# A nanobody against the sulfur carrier subunit of molybdopterin synthase

A surface that mixes hydrophobic side chains, charges and exposed backbone poses a chemical problem: a binder must cover the nonpolar parts while supplying partners for the polar groups it takes away from water. The target here, the molybdopterin synthase sulfur carrier subunit from Protostomia, presents such a surface.

Target sequence: MSVDVHVLLFAKCRELAKTSTATINVPSEILASELLEKLVEKFDLTSIKDNIILALNEVYIENLNDRIVLKKGDEIAIIPPISGG

Starting nanobody (VHH): ELQLVESGGGLVQAGGSLTVSCAASGFTISSYLTGWSRQAPGKERELVAGIDRRGGTHYADTVKGRFTISRDNAKNTLYLQMNSLKPEDTAMYYCARIDLDKEYGDIYPYWGQGTQVTVSG

Predicted starting complex, target first:
């Protein structure tokens, strides 16, 4: 089963993806590591993938071994390494 | 008026432990994405630990398993417990509030003045 979710892309992730927001169709139950892989491929984030932070509805996804349950309209935030100038 | 005041830094031997604290005022820390960053001489500032509004945490790979972020909402204070310290952890440690602008995809960090952690050995 698949659902549509909103993706929010910040800073370097927005630059690589060439958009700050998107809607994607993903499995409604998915391993966090598999979700990360799909997002990296979809949005061309390979160069920073090891340092990406994911959040589901403003809650960090802490462990890539976790199984994530997604609902229609969920927000996935993709946050790059935060560096100060 | 937003303020973040770090304390607890110092000199510690390699393999030792240290806890740094951040007293926040002008906002409620549990209502924002907050965390700790560090900047070593000659390097860019990097976020090492974050804690979200619901208490979920994230750590940089370089500190995962050694550092623990936590907060005390009654004291409006953020903590970073640092264990198994290495000379490469030597840096100025900054408390941060991180605002995400969903509309434009921008990140706006607010930093304190920092507290120095020096690991010898």
């Amino acid at each position: 089963m698949s659902v549509d979710v909103h993706v929010l892309l910040f800073a370097k992730c927005r630059e690589l993806a060439k958009t700050s927001t998107a809607t994607i169709n993903v499995p409604s139950e998915i391993l966090a590591s598999e979700l990360l892989e799909k997002l990296v491929e979809k949005f061309d984030l390979t160069s920073i993938k090891d340092n990406i932070i994911l959040a589901l509805n403003e809650v960090y996804i802490e462990n890539l071994n976790d199984r994530i349950v997604l609902k229609k309209g969920d927000e996935i935030a993709i946050i790059p390494p935060i560096s100060g100038g | 008026e937003l303020q973040l005041v770090e304390s607890g830094g110092g000199l510690v031997q390699a393999g030792g432990s240290l806890t740094v604290s951040c007293a926040a005022s002008g906002f409620t820390i549990s209502s924002y994405l907050t965390g700790w960053s560090r900047q070593a001489p000659g390097k860019e500032r990097e976020l090492v630990a974050g804690i979200d509004r619901r208490g979920g945490t994230h750590y940089a790979d370089t500190v995962k398993g050694r550092f623990t972020i936590s907060r005390d909402n009654a004291k409006n204070t953020l903590y970073l417990q640092m264990n198994s310290l290495k000379p490469e952890d030597t840096a100025m440690y900054y408390c941060a509030r991180i605002d995400l602008d969903k509309e434009y995809g921008d990140i706006y960090p607010y930093w304190g003045q920092g507290t120095q952690v020096t690991v010898s050995g």

Residues are numbered sequentially along each chain, not by an antibody convention. The target site includes nonpolar L8, F10 and I82, basic R14, acidic E75, and a loop carrying E58, Y60 and E62. Each step makes one replacement in the baseline, the best binder design so far. All structures and effects come from computation rather than experiment.

## CDR2 and neighboring CDR1

Step 1 is T57->Q. The threonine hydrogen-bonds to target E62 through both its backbone and its side chain. Predicted binding is essentially unchanged, and T57 stays. Glutamine keeps only the backbone bond, which suggests that the side-chain bond adds little.

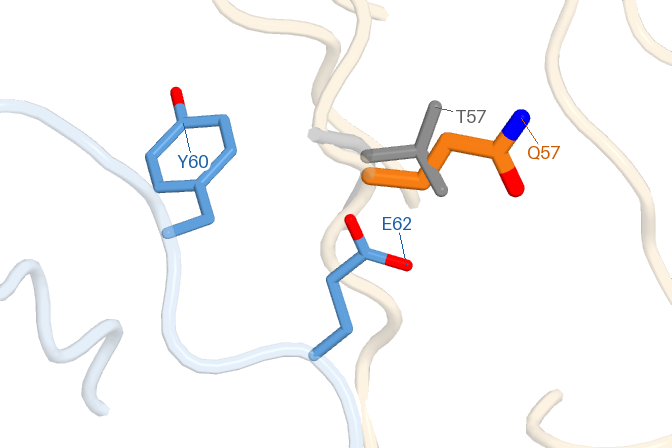
T57->Q beside target Y60 and E62, with the old side chain gray, the new one orange and target residues blue. The close-ups each come from a single predicted structure, whose polar contacts are dashed; only those that persist from model to model count as bonds in the text.

Step 2, T28->S, removes a methyl group from a CDR1 residue with no persistent target contact. The calculation has no preference, so the baseline stands. Serine is equally uninvolved in the interface.

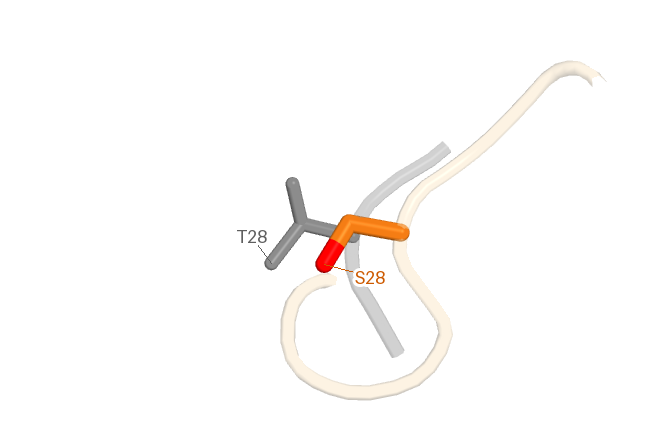
T28->S, with no target residue near enough to draw.

Step 3, T57->Y, puts an aromatic ring in place of the threonine bonded to target E62. The prediction is about level, and threonine remains. Tyrosine only grazes target Y60 and E62, but E62 gains a hydrogen bond from binder H58 and a salt bridge from binder K64. These new partners may offset the lost bonds.

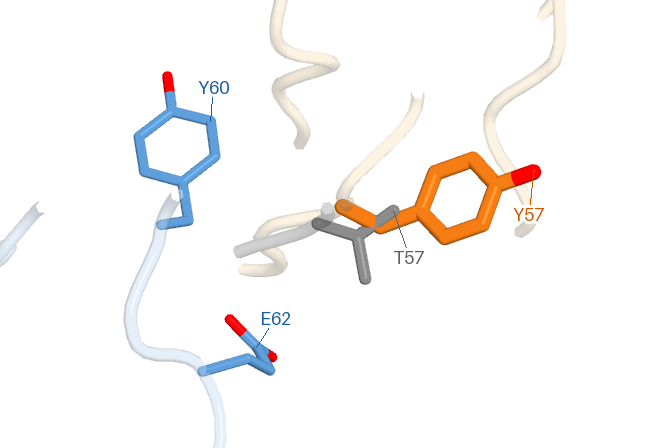
T57->Y with target Y60 and E62.

In step 4, H58->T replaces a histidine lying against target I53 and Y60. Predicted affinity holds steady, and H58 is retained. Threonine reaches the same residues, so the ring appears dispensable.

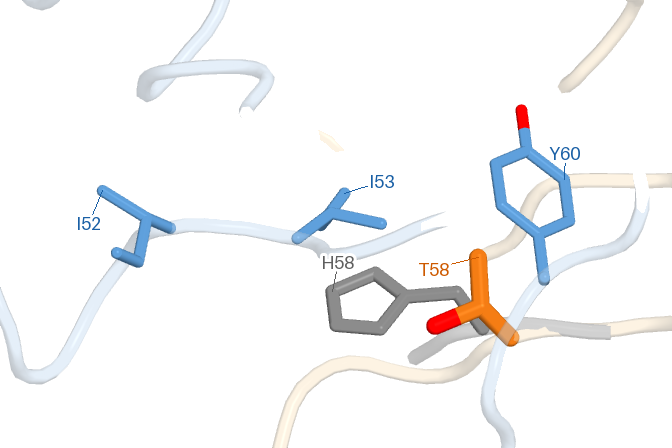
H58->T with target I52, I53 and Y60.

Step 5 is D52->S. The aspartate rests against target V59 and Y60 and hydrogen-bonds to the Y60 backbone. Neither design is clearly favored, so the baseline keeps D52. Serine bonds to the backbone of target E58 instead, and binder R54 gains a bond to that of target N57, while binder L100 loses contact with target I79. Gains and losses plausibly cancel.

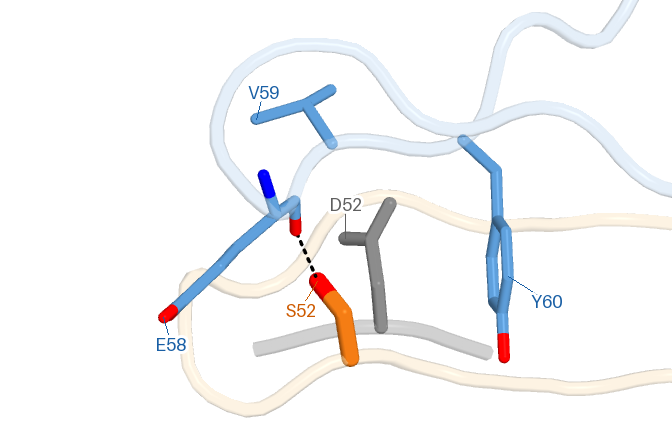
D52->S with target E58, V59 and Y60.

## CDR3 and the other binding loops

Step 6, K102->G, concerns a CDR3 lysine that contacts target L8 and forms salt bridges with target E58 and E75. Predicted affinity decreases, and the replacement is dropped. The variant cannot be placed reliably on the target. Glycine offers neither a hydrocarbon stem nor a positive charge, and it may also loosen the loop.

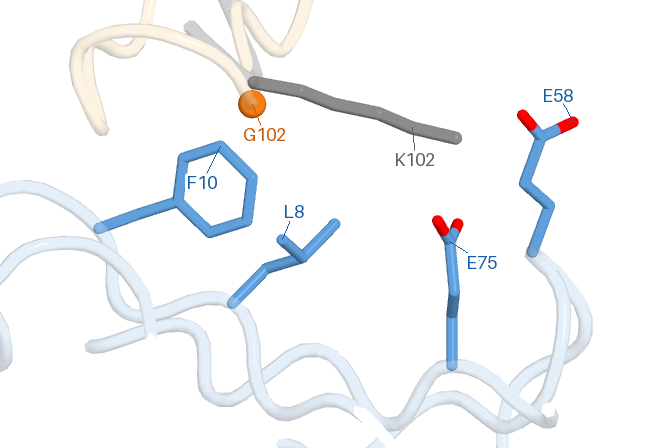
K102->G with target L8, F10, E58 and E75.

Step 7, I29->V, shortens a CDR1 side chain that makes no lasting contact with the target. Predicted binding is unchanged, as is the baseline. Valine makes no such contact either and probably preserves the local structure.

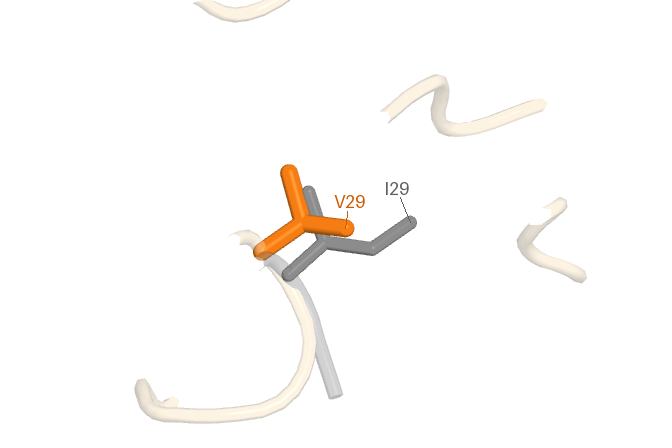
I29->V, with no target residue within drawing range.

Step 8 is I107->W. The isoleucine sits in a hydrophobic patch formed by target F10, A11, P80 and I82. Tryptophan is disfavored by the calculation, and I107 stays. No dependable model of the complex emerges; the likely difficulty is fitting a broad, rigid indole into space suited to a smaller branched chain.

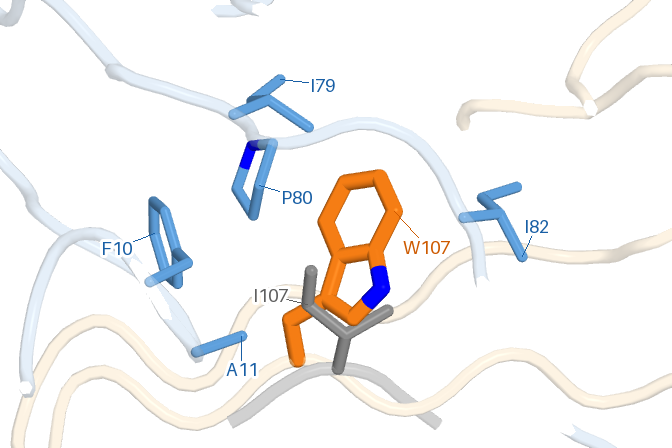
I107->W with target F10, A11, I79, P80 and I82.

In step 9, Y104->E alters a residue whose backbone hydrogen-bonds to target R14. The designs come out about even, and tyrosine is kept. The bond persists, and binder R45 picks up a contact with target G84. Because position 104 interacts through its main chain, its side chain probably matters little.

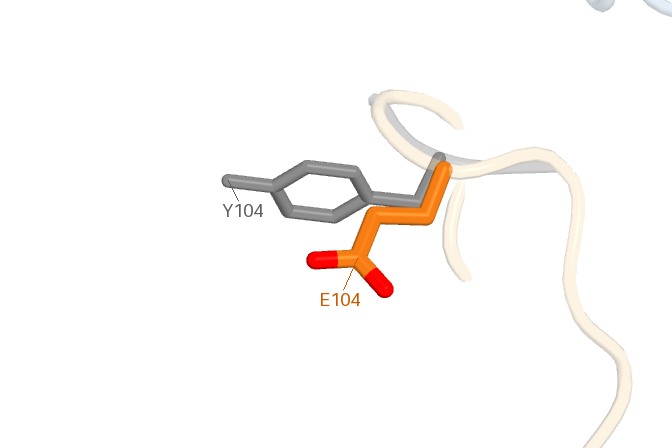
Y104->E, with no target residue close enough to show.

Step 10, D52->T, returns to the CDR2 aspartate that contacts target V59 and Y60. Predicted affinity is about the same, leaving D52 in place. Threonine bonds to the target E58 backbone and lies against E58 and Y60. Binder R45 and E103 gain contacts with target G84 and S20, respectively, but binder T57 releases target E62 and binder L100 releases target I79. This looks like another even trade.

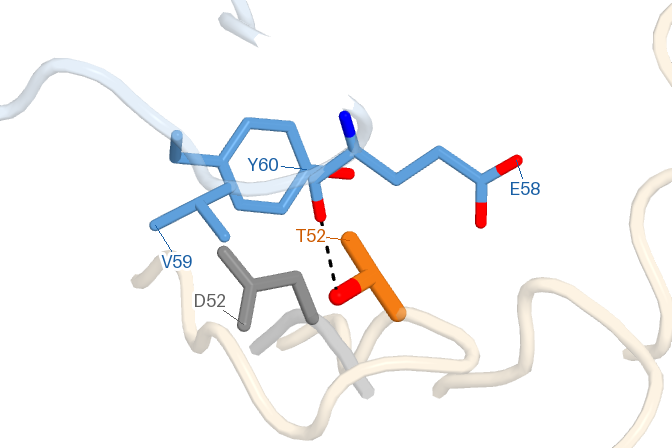
D52->T with target E58, V59 and Y60.

Step 11, K102->Y, exchanges the lysine that meets target L8, E58 and E75 for an aromatic residue. It is predicted to impair binding and is not adopted. The binding geometry is left uncertain. Tyrosine supplies bulk where glycine does not, so their shared result points to the missing charge.

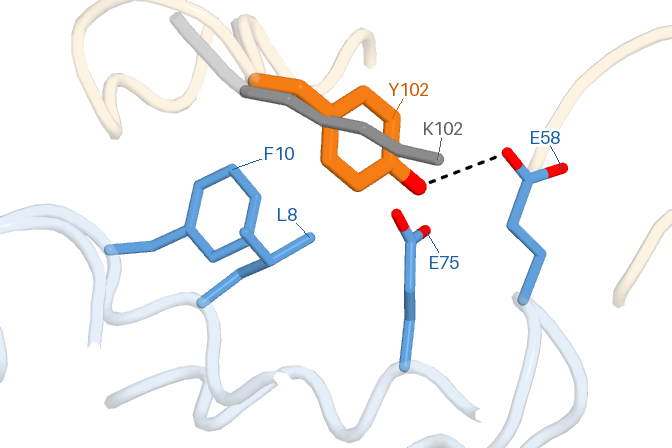
K102->Y with target L8, F10, E58 and E75.

## Around target Y60 and I82

Step 12 is L33->N, at a CDR1 leucine that lightly touches target Y60. The variant comes out ahead in the prediction and becomes the baseline. Asparagine touches Y60 just as lightly, so the contacts do not explain the gain.

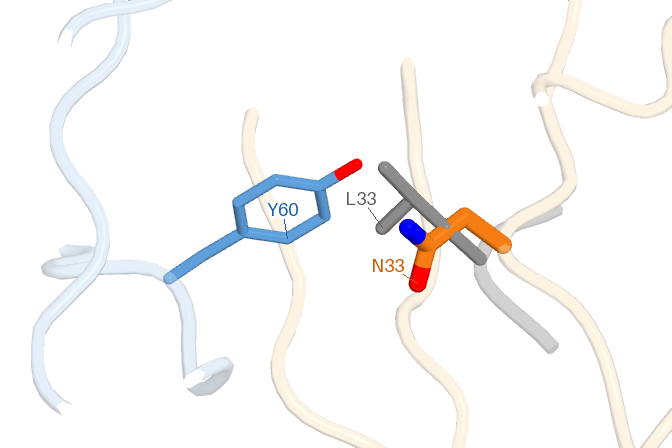
L33->N with target Y60.

Step 13, P109->V, replaces a CDR3 proline that has no consistent target contact. Predicted affinity increases, and V109 joins N33 in the baseline. Valine brushes target I82, while binder I107 loses its contact with that residue. This exchange hardly accounts for the result; lifting proline's backbone constraint may let the loop settle differently.

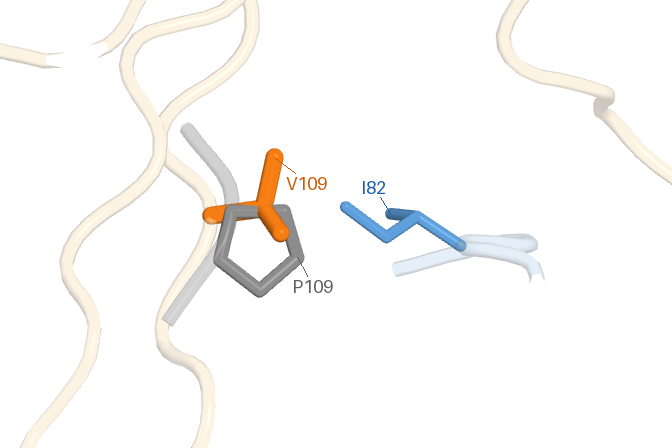
P109->V with target I82.

Step 14, G56->L, adds a side chain to a CDR2 glycine in marginal contact with target Y60. Predicted binding is sharply reduced, and glycine stays. The calculation finds no trustworthy arrangement of the complex. Leucine may crowd the target loop, or CDR2 may need backbone angles that only glycine readily adopts.

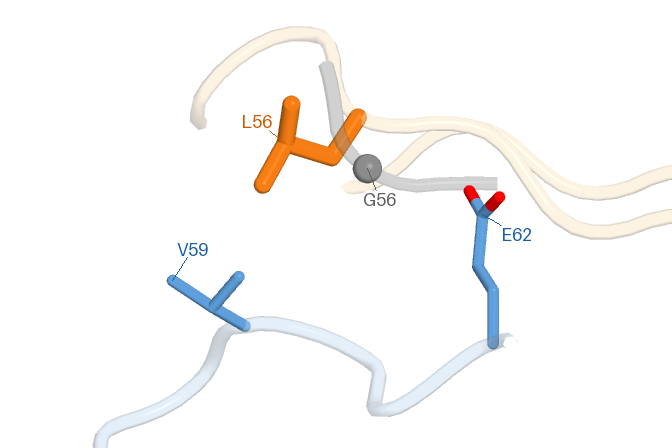
G56->L with target V59 and E62.

## Salt bridges and backbone contacts

Step 15, K102->L, puts a purely aliphatic side chain where lysine touches target L8 and pairs with target E58 and E75. It comes out far behind in the prediction and is discarded. Leucine contacts target F10 instead. Binder K64 gains a bond to the target E62 backbone, but binder L47 and L100 lose target I82 and I79, respectively. As with glycine and tyrosine, loss of the salt bridges is the likely cause.

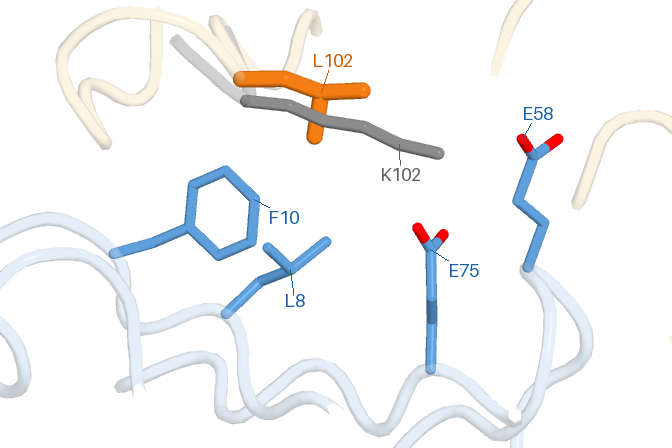
K102->L with target L8, F10, E58 and E75.

Step 16, Y104->F, removes the hydroxyl from the residue whose backbone bonds to target R14. Predicted binding is effectively unchanged, and Y104 remains. Phenylalanine keeps the bond, as glutamate does, consistent with a main-chain role.

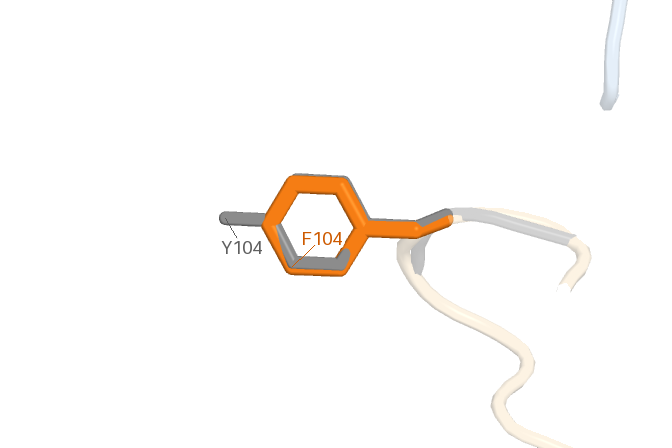
Y104->F, with no target residue near enough to appear.

Step 17 applies D52->S to the baseline carrying N33 and V109, where the aspartate lies against target Y60 and bonds to its backbone. The replacement is favored by the calculation and carried forward. Serine keeps the Y60 contact and bonds to the backbones of both E58 and Y60. Binder G55 gains a main-chain bond with target Y60, and binder R54 shifts from target V59 to E58 while bonding to the N57 backbone.

A small, neutral residue may let CDR2 fit this acidic loop more closely. The same replacement makes no clear difference in step 5, where serine lacks the Y60 bond, so the benefit seems to depend on N33, V109 or both.

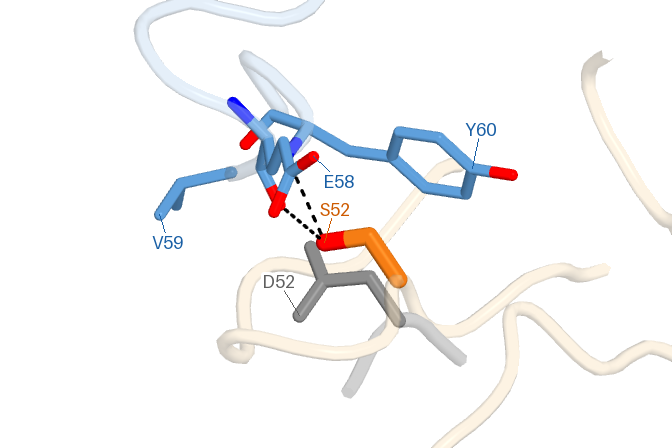
D52->S alongside target E58, V59 and Y60.

## The whole interface

The best design is L33->N + P109->V + D52->S. Its predicted binding is greatly improved over the start, and its interface is modelled with confidence.

Final sequence: ELQLVESGGGLVQAGGSLTVSCAASGFTISSYNTGWSRQAPGKERELVAGISRRGGTHYADTVKGRFTISRDNAKNTLYLQMNSLKPEDTAMYYCARIDLDKEYGDIYVYWGQGTQVTVSG

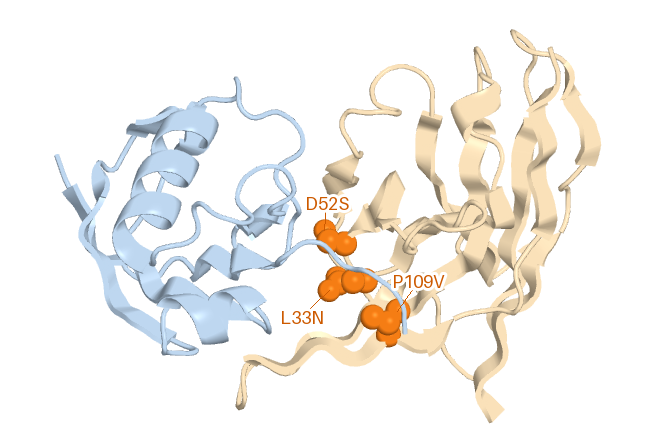
The final complex, with the target pale blue, the binder pale orange and side chains that differ from the start as orange spheres.

In CDR3, the predictions favor a long, positively charged side chain at 102, where lysine pairs with target E58 and E75. They also favor isoleucine over tryptophan at 107, against target F10, A11 and P80. Binder I98 and L100 extend the nonpolar contact, while binder D106 and R53 form salt bridges with target R14 and E58, respectively, although no step tests these positions.

Along the target loop from N57 to E62, the calculation favors backbone hydrogen bonding supported by small binder residues: glycine at 56, and serine at 52 once asparagine occupies 33 and valine 109. Binder positions 28, 29, 57, 58 and 104 tolerate the replacements tried without predicted gain. The changes to avoid, by these predictions, are removing the charge at 102 and adding bulk at 56 or 107.